# Designing a helical minibinder against a bacterial cytochrome c

The surface this binder covers on its target, a bacterial class I cytochrome c, is made of a helical patch rich in aromatic side chains and the loops around it. Those loops offer nonpolar side chains, a few charges and stretches of exposed backbone. The 63-residue binder lies against this surface with two helices.

Target sequence: MKRSAVWLVPWLLVGLIVGCGPTETANPPSSTPSSNKPVVVNIAAGRALFQHVCAYCHGSQGQGGVRMGAPALWGPSGVIKGSSYDNQAALAGFIQQYMPLEAVNGVNPGSLTTSQANNVAAYILQQNK

Starting binder sequence: SEEAKKELLKDYKRYKRKLYRKYSRMLRRAIRAGGEGAEEVRKNYRRAKKGLKIQYELRYAKL

Co-folded model of the target and the binder:
Amino acid sequence: MKRSAVWLVPWLLVGLIVGCGPTETANPPSSTPSSNKPVVVNIAAGRALFQHVCAYCHGSQGQGGVRMGAPALWGPSGVIKGSSYDNQAALAGFIQQYMPLEAVNGVNPGSLTTSQANNVAAYILQQNK
Amino acid sequence: SEEAKKELLKDYKRYKRKLYRKYSRMLRRAIRAGGEGAEEVRKNYRRAKKGLKIQYELRYAKL
Repeated sequence: MKRSAVWLVPWLLVGLIVGCGPTETANPPSSTPSSNKPVVVNIAAGRALFQHVCAYCHGSQGQGGVRMGAPALWGPSGVIKGSSYDNQAALAGFIQQYMPLEAVNGVNPGSLTTSQANNVAAYILQQNK
Repeated sequence: SEEAKKELLKDYKRYKRKLYRKYSRMLRRAIRAGGEGAEEVRKNYRRAKKGLKIQYELRYAKL
């Protein structure tokens, strides 16, 4: 009796790509390129919003300690400079996601728009220069 | 210093308790009003807890 060499190629892990199907989506290809442009900010609007909302806990001078153990945001005790939040994107993202910790003047936690969060972040970062 | 770190932790625990009480009242109010908005209160509490912890960590790093 002769050798039975069964060459089993295990696994057809070929993802079955549905080949050229006639996919007629009326959608034009989305060409929204990722932009590396700096975020446009309005620091005056950021200052105004900071005074209206953030100062309730952080103080009008960013000194902290007014409510809820809010940290100083600039000055000798400021916690932003040198932290992982010492940049526009990270600080704005944190503010938008978590601030204020409680509702202030009708502004709920996580309710700031991207533009508002960017404006406040730019104001705070300017104070840390 | 170890004293400053202990005081910071004690303050953080106090503020966590205040936050819990405040959001608990808001949650009970939403439930009494028919439950609409209760999930939003729970989401806001989870956000506030995380934000408070990050603030504590930032202050701790400066000690």

None of these binders has been made or assayed, so every structure and outcome is a computed prediction. Each variant is compared with the parent sequence, the best design up to that point. Replacements are always in the binder.

## Tyr23 to Glu

Replacing Tyr23 with Glu makes the design rank lower. From the first helix, the tyrosine hydrogen-bonds to the backbone of target Leu101, whereas the glutamate holds no lasting contact. Binder Gln55 gains a hydrogen bond to the backbone of target Met68, which evidently does not compensate. Glutamate is shorter and cannot normally donate a hydrogen bond, which may explain the loss. The starting sequence remains the parent.

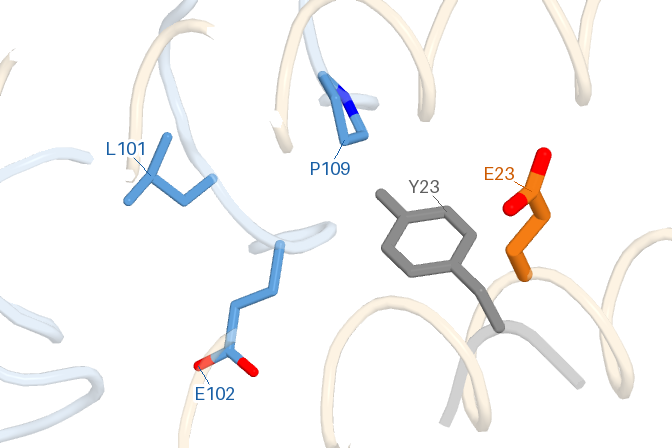
Tyr23 to Glu near target Leu101, Glu102 and Pro109, with the old side chain gray, the new one orange and target residues blue. Throughout, dashed lines are the polar contacts of just the one model drawn; the description keeps to bonds found in a majority of the models.

## Gly51 to Tyr and Gln55 to Trp

With Tyr at 51 and Trp at 55, the variant ranks far worse and is dropped. Both positions lie in the second helix, where Gly51 just grazes target Phe94, Tyr98 and Leu101, and Gln55 rests against target Pro71 and Met99. The variant yields no reliable bound structure, so its contacts cannot be read. Two large rings probably crowd a close-fitting region, though either could be responsible.

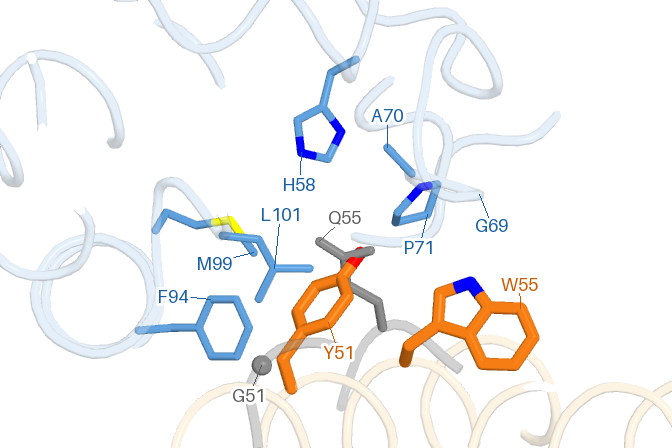
Gly51 to Tyr and Gln55 to Trp, with target residues including Pro71, Phe94, Met99 and Leu101.

## Tyr15 to Asn and Lys18 to Glu

The modelled interaction gets stronger when Tyr15 becomes Asn and Lys18 becomes Glu. In the first helix, Tyr15 lies against target Met68 and Gly69, while the smaller Asn keeps only Met68. Lys18 has no stable partner, but Glu18 reaches Met68, and binder Arg59 now also leans on target Gly69. A compact residue at 15 may fit this loop better, and removing a positive charge near target Arg67 may help, but the effects are not separated. This variant becomes the parent sequence.

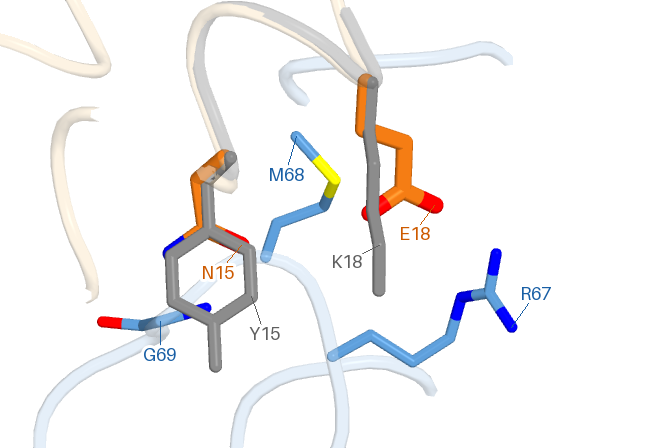
Tyr15 to Asn and Lys18 to Glu beside target Arg67, Met68 and Gly69.

## Leu19 to Arg and Lys50 to Ala

Changing Leu19 to Arg and Lys50 to Ala leaves the ranking about level. Arg19 keeps the leucine's contact with target Met68 and extends to target Leu101, hydrogen-bonding to its backbone. Ala50 still touches target Tyr98, as the lysine does. Binder Asn15 gains a hydrogen bond to the Met68 backbone, while binder Arg59 loses its packing on target Gly69. The added hydrogen bonds bring no net benefit, and the parent stays.

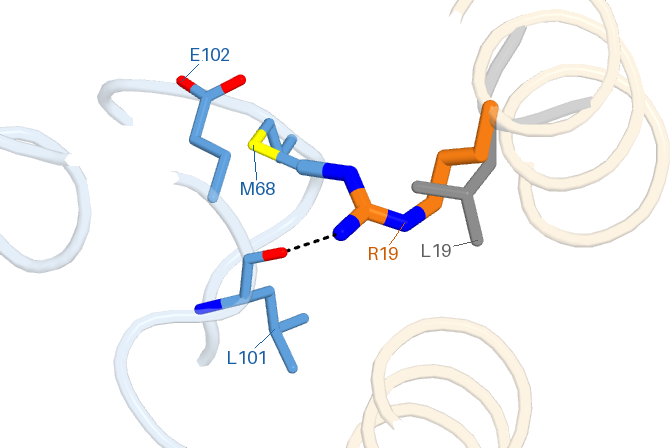
Leu19 to Arg near target Met68, Leu101 and Glu102, with the old binder superimposed on the new pose.

## Gly35 to Pro

Proline in place of Gly35 makes no real difference to the ranking. This position sits in the loop between the binder's helices, and neither residue engages the target. Binder Arg47 loses contact with target Gly110, at no apparent cost. The loop seems to tolerate a stiffer residue, but the replacement is not kept.

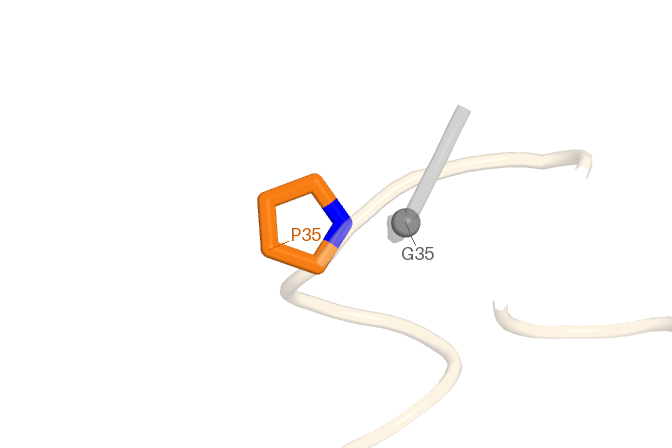
Gly35 to Pro, with no target residue near enough to be drawn.

## Arg47 to Glu and Ala48 to Gln

The variant with Glu at 47 and Gln at 48 scores below the parent sequence. In the second helix, Arg47 hydrogen-bonds to the backbone of target Gln97 and spreads across Gln97, Tyr98, Pro109 and Gly110. The shorter Glu still bonds to Gln97 but packs only against Tyr98.

Gln48 keeps the alanine's contact with target Leu101, adds target Pro109 and bonds to the Leu101 backbone. Meanwhile, binder Tyr23 loses its own bond to that backbone, and binder Lys22 stops packing against target Glu102. Gln48 may be displacing an existing partner, although the loss of arginine could matter as much. Both replacements are discarded.

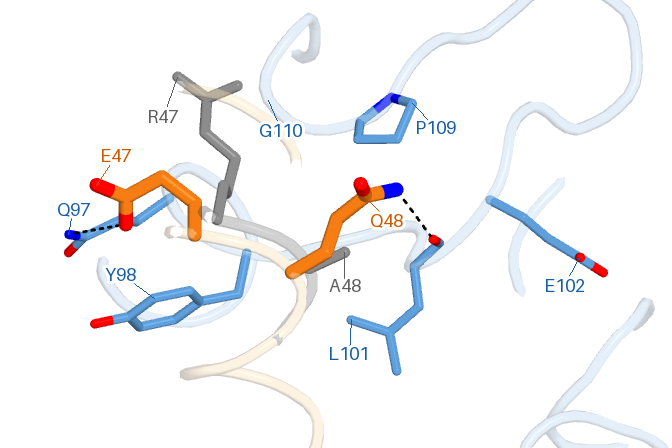
Arg47 to Glu and Ala48 to Gln among target Gln97, Tyr98, Leu101 and Pro109.

## Asn15 to Met and Arg59 to Met

Methionine at both 15 and 59 weakens the modelled interaction. Met15 touches target Gly69 as well as Met68. In the second helix, Met59 retains target Pro71 but gives up the arginine's packing and backbone hydrogen bond at Gly69, a bond methionine cannot donate. Binder Gln55 bonds to Gly69 instead. Binder Leu19, Lys22 and Arg47 also lose packing against target Met68, Glu102 and Gly110, respectively, suggesting a wider shift. The parent is retained.

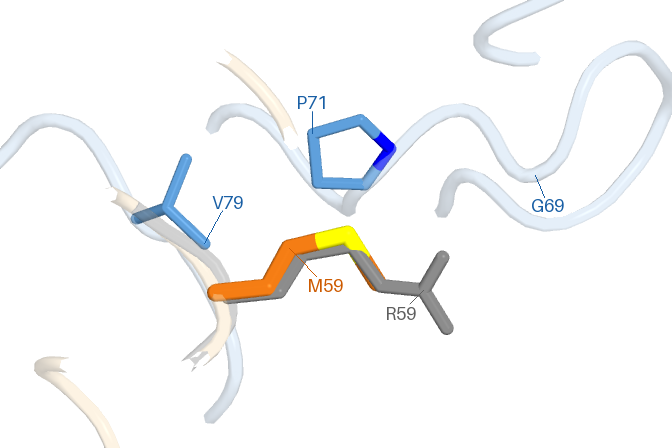
Arg59 to Met beside target Gly69, Pro71 and Val79.

## Asn15 to Met

On its own, Asn15 to Met ranks far below the parent and is set aside. Met15 again covers target Met68 and Gly69, while binder Gln55 bonds to the Gly69 backbone and leaves target Met99. The longer side chain may disturb how this loop meets the second helix, though the contacts hardly account for so large a drop. Since Met15 alone is this costly, the preceding result cannot be blamed on Met59.

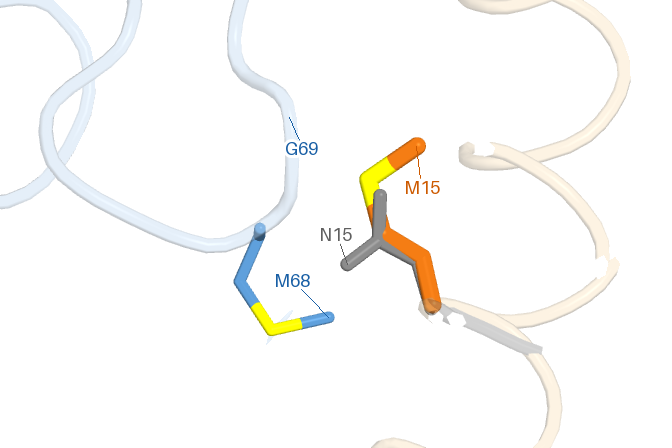
Asn15 to Met next to target Met68 and Gly69.

## Lys22 to Leu

Lys22 to Leu scores about even with the parent. The lysine forms a salt bridge with target Glu102 but also sits near the positively charged target Arg67. Leucine keeps the packing against Glu102 and removes both the attraction and the repulsion, which may roughly cancel. Lys22 stays.

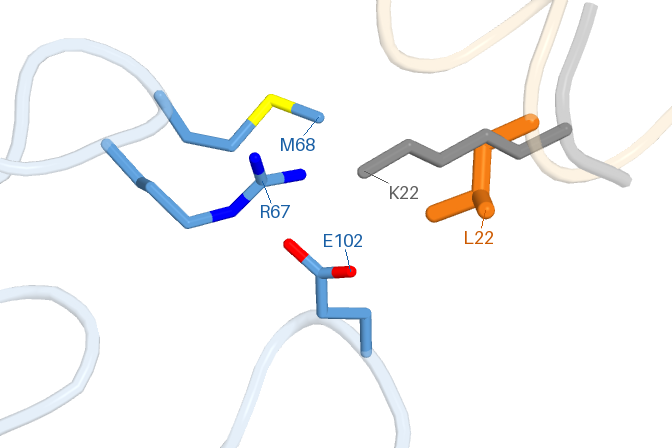
Lys22 to Leu with target Arg67, Met68 and Glu102.

## Glu18 to Ser

The ranking holds steady when Glu18 becomes Ser. Glutamate rests on target Met68, which serine only brushes, so neither that contact nor the negative charge appears essential. The earlier gain may therefore come from Asn15, from removing Lys18, or from both. The parent keeps Glu18.

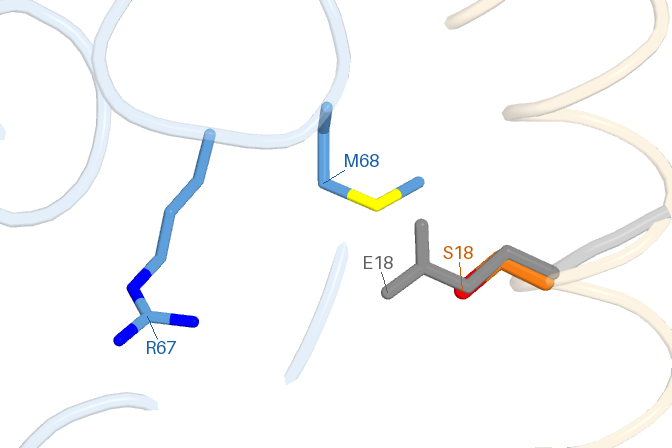
Glu18 to Ser near target Arg67 and Met68.

## Arg47 to His and Lys62 to Tyr

Together, Arg47 to His and Lys62 to Tyr rank worse. His47 scarcely reaches target Gln97 and Tyr98, and lacks the arginine's backbone hydrogen bond. At the end of the second helix, Lys62 bonds to the backbone of target Gly78 and Lys81. Tyr62 bonds to the backbone of target Pro76 instead and touches Ser77, while keeping the contact with Val79. Binder Gln55 also trades target Met99 for a backbone bond to Gly69. Long, flexible donors may suit both sites better than rings, but the cost cannot be apportioned. Neither replacement is carried forward.

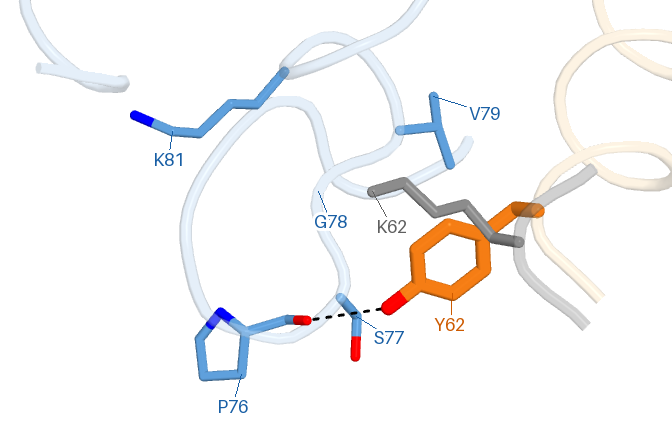
Lys62 to Tyr along the target loop containing Pro76, Ser77, Gly78, Val79 and Lys81.

## Lys62 to Arg

With Arg in place of Lys62, the design ranks much the same. Arginine preserves the lysine's contacts with target Gly78, Val79 and Lys81 and adds a hydrogen bond to the Val79 backbone. Either basic residue seems to satisfy this loop, perhaps because an extra exposed bond merely replaces one to water. The parent is unchanged.

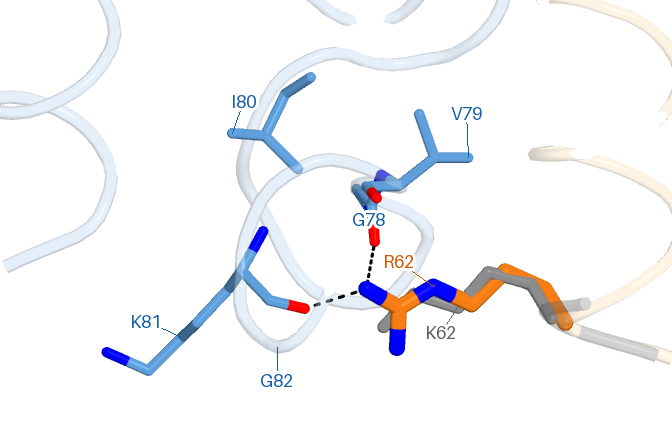
Lys62 to Arg with target Gly78, Val79 and Lys81.

## Leu52 to Met

Leu52 to Met scores above the parent. From the second helix, leucine touches only target Leu101, whereas methionine reaches target Met68 too. Its longer, unbranched side chain probably fills the space between these nonpolar residues on separate loops. The gain comes even though binder Arg47 and Arg59 lose packing against target Gly110 and Gly69, respectively. Met52 joins Asn15 and Glu18 in the new parent sequence.

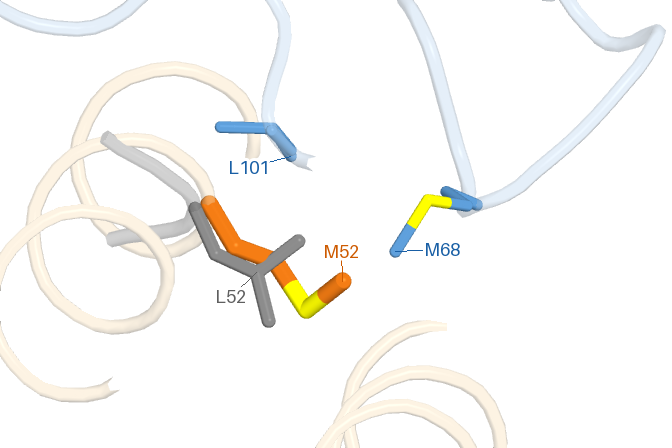
Leu52 to Met between target Met68 and Leu101.

## Asn15 to His and Leu58 to Ile

The modelled interaction gets weaker with His at 15 and Ile at 58. His15 keeps target Met68 and adds packing and a backbone hydrogen bond at Gly69. Ile58, like the leucine, touches target Val79 and Tyr85, and binder Arg47 gains target Pro109 and Gly110. The contacts thus do not explain the decline. His15 does resemble Tyr and Met in extending onto Gly69, but isoleucine's lower helix propensity could also contribute. The parent stands.

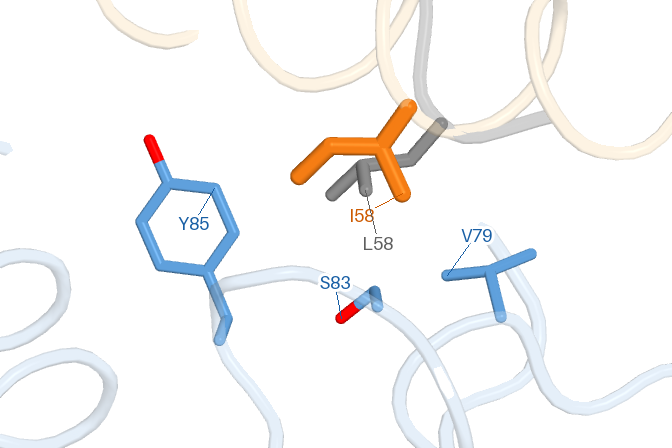
Leu58 to Ile against target Val79, Ser83 and Tyr85.

## Lys50 to Arg

Swapping Lys50 for Arg leaves the design ranked alongside its parent. Both side chains lie against target Tyr98, as alanine does in an earlier variant, so this contact seems to ask little of the side chain. Lys50 is retained.

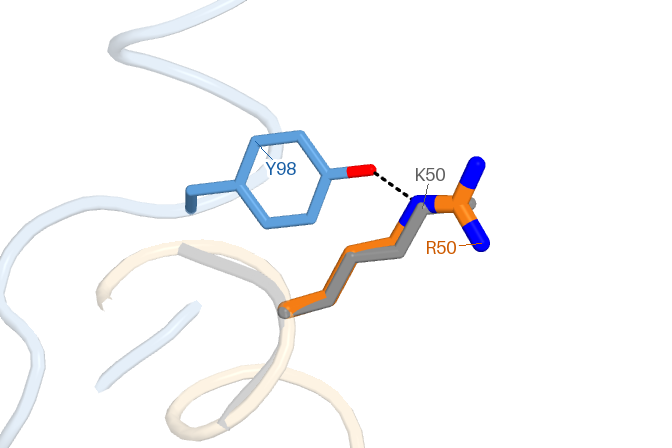
Lys50 to Arg beside target Tyr98.

## Met52 to Ala and Ile54 to Val

Shortening Met52 to Ala and Ile54 to Val ranks lower. Ala52 loses target Met68 and only skims Leu101. Ile54 nestles against the target's Tyr85, Phe94 and Tyr98 rings, but valine no longer reaches Tyr98. Binder Glu18 picks up target Met68, and binder Arg47 picks up Pro109 and Gly110, without making up the difference. Reduced nonpolar packing is the likely cause, at either site or both. The variant is dropped.

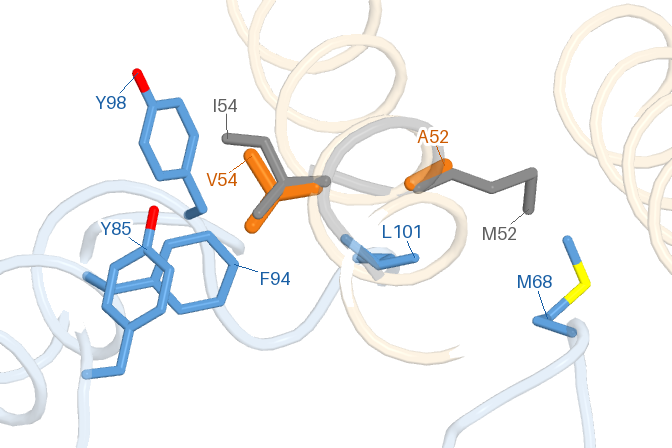
Met52 to Ala and Ile54 to Val with target Met68, Tyr85, Phe94, Tyr98 and Leu101.

## Met52 to Leu and Arg59 to Met

Returning Met52 to Leu while changing Arg59 to Met scores below the parent. Leu52 holds target Leu101 but not Met68, and Met59 holds target Pro71 but lacks the hydrogen bond to the Gly69 backbone. Undoing the earlier gain at 52 could explain the result by itself, so the value of Arg59 remains unsettled. Neither replacement is kept.

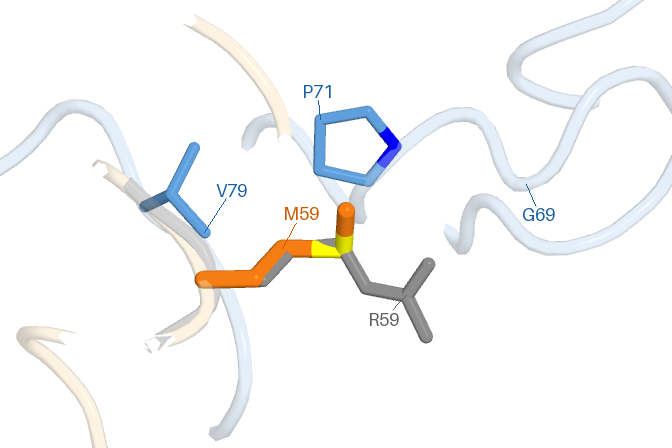
Arg59 to Met near target Gly69, Pro71 and Val79.

## The resulting design

The best design overall carries Tyr15 to Asn, Lys18 to Glu and Leu52 to Met. It ranks far above the starting binder, and its interface is predicted with confidence.

Final binder sequence: SEEAKKELLKDYKRNKRELYRKYSRMLRRAIRAGGEGAEEVRKNYRRAKKGMKIQYELRYAKL

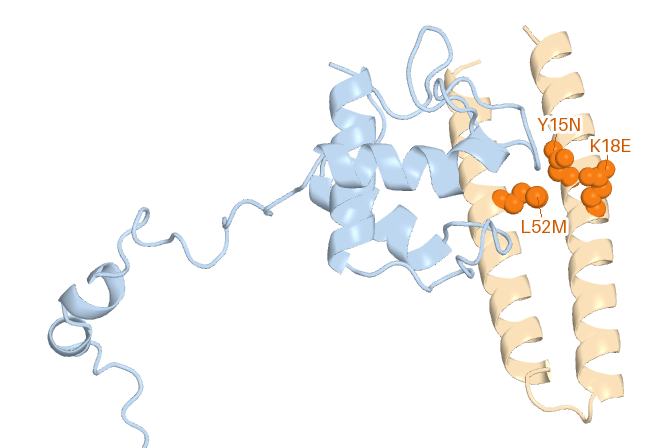
The whole final complex, with the target pale blue, the binder pale orange and the side chains that differ from the start as orange spheres.

## What this target wants from a binder

The predictions favor a nonpolar center on the binder's second helix. Met52 spans target Met68 and Leu101, Ile54 meets the Tyr85, Phe94 and Tyr98 rings, and Leu58 covers Val79 and Tyr85. Of these, only the preference for Met52 is shown by a single replacement.

Around that center, the favored designs offer hydrogen-bond donors to the target's backbone: binder Tyr23 to Leu101, Arg47 to Gln97, Arg59 to Gly69, and Lys or Arg at 62 to the Gly78 loop. The evidence is most direct at 23 and 62. Compact, polar Asn is preferred at binder position 15, while 18, 22, 35 and 50 accept alternatives, as does 19 in the one pairing tried.

The predictions argue against Met at 15, Glu at 23, large aromatics at 51 and 55 together, and trimming 52 and 54 together. Added contacts often bring no gain here, so each is best judged along with what it displaces.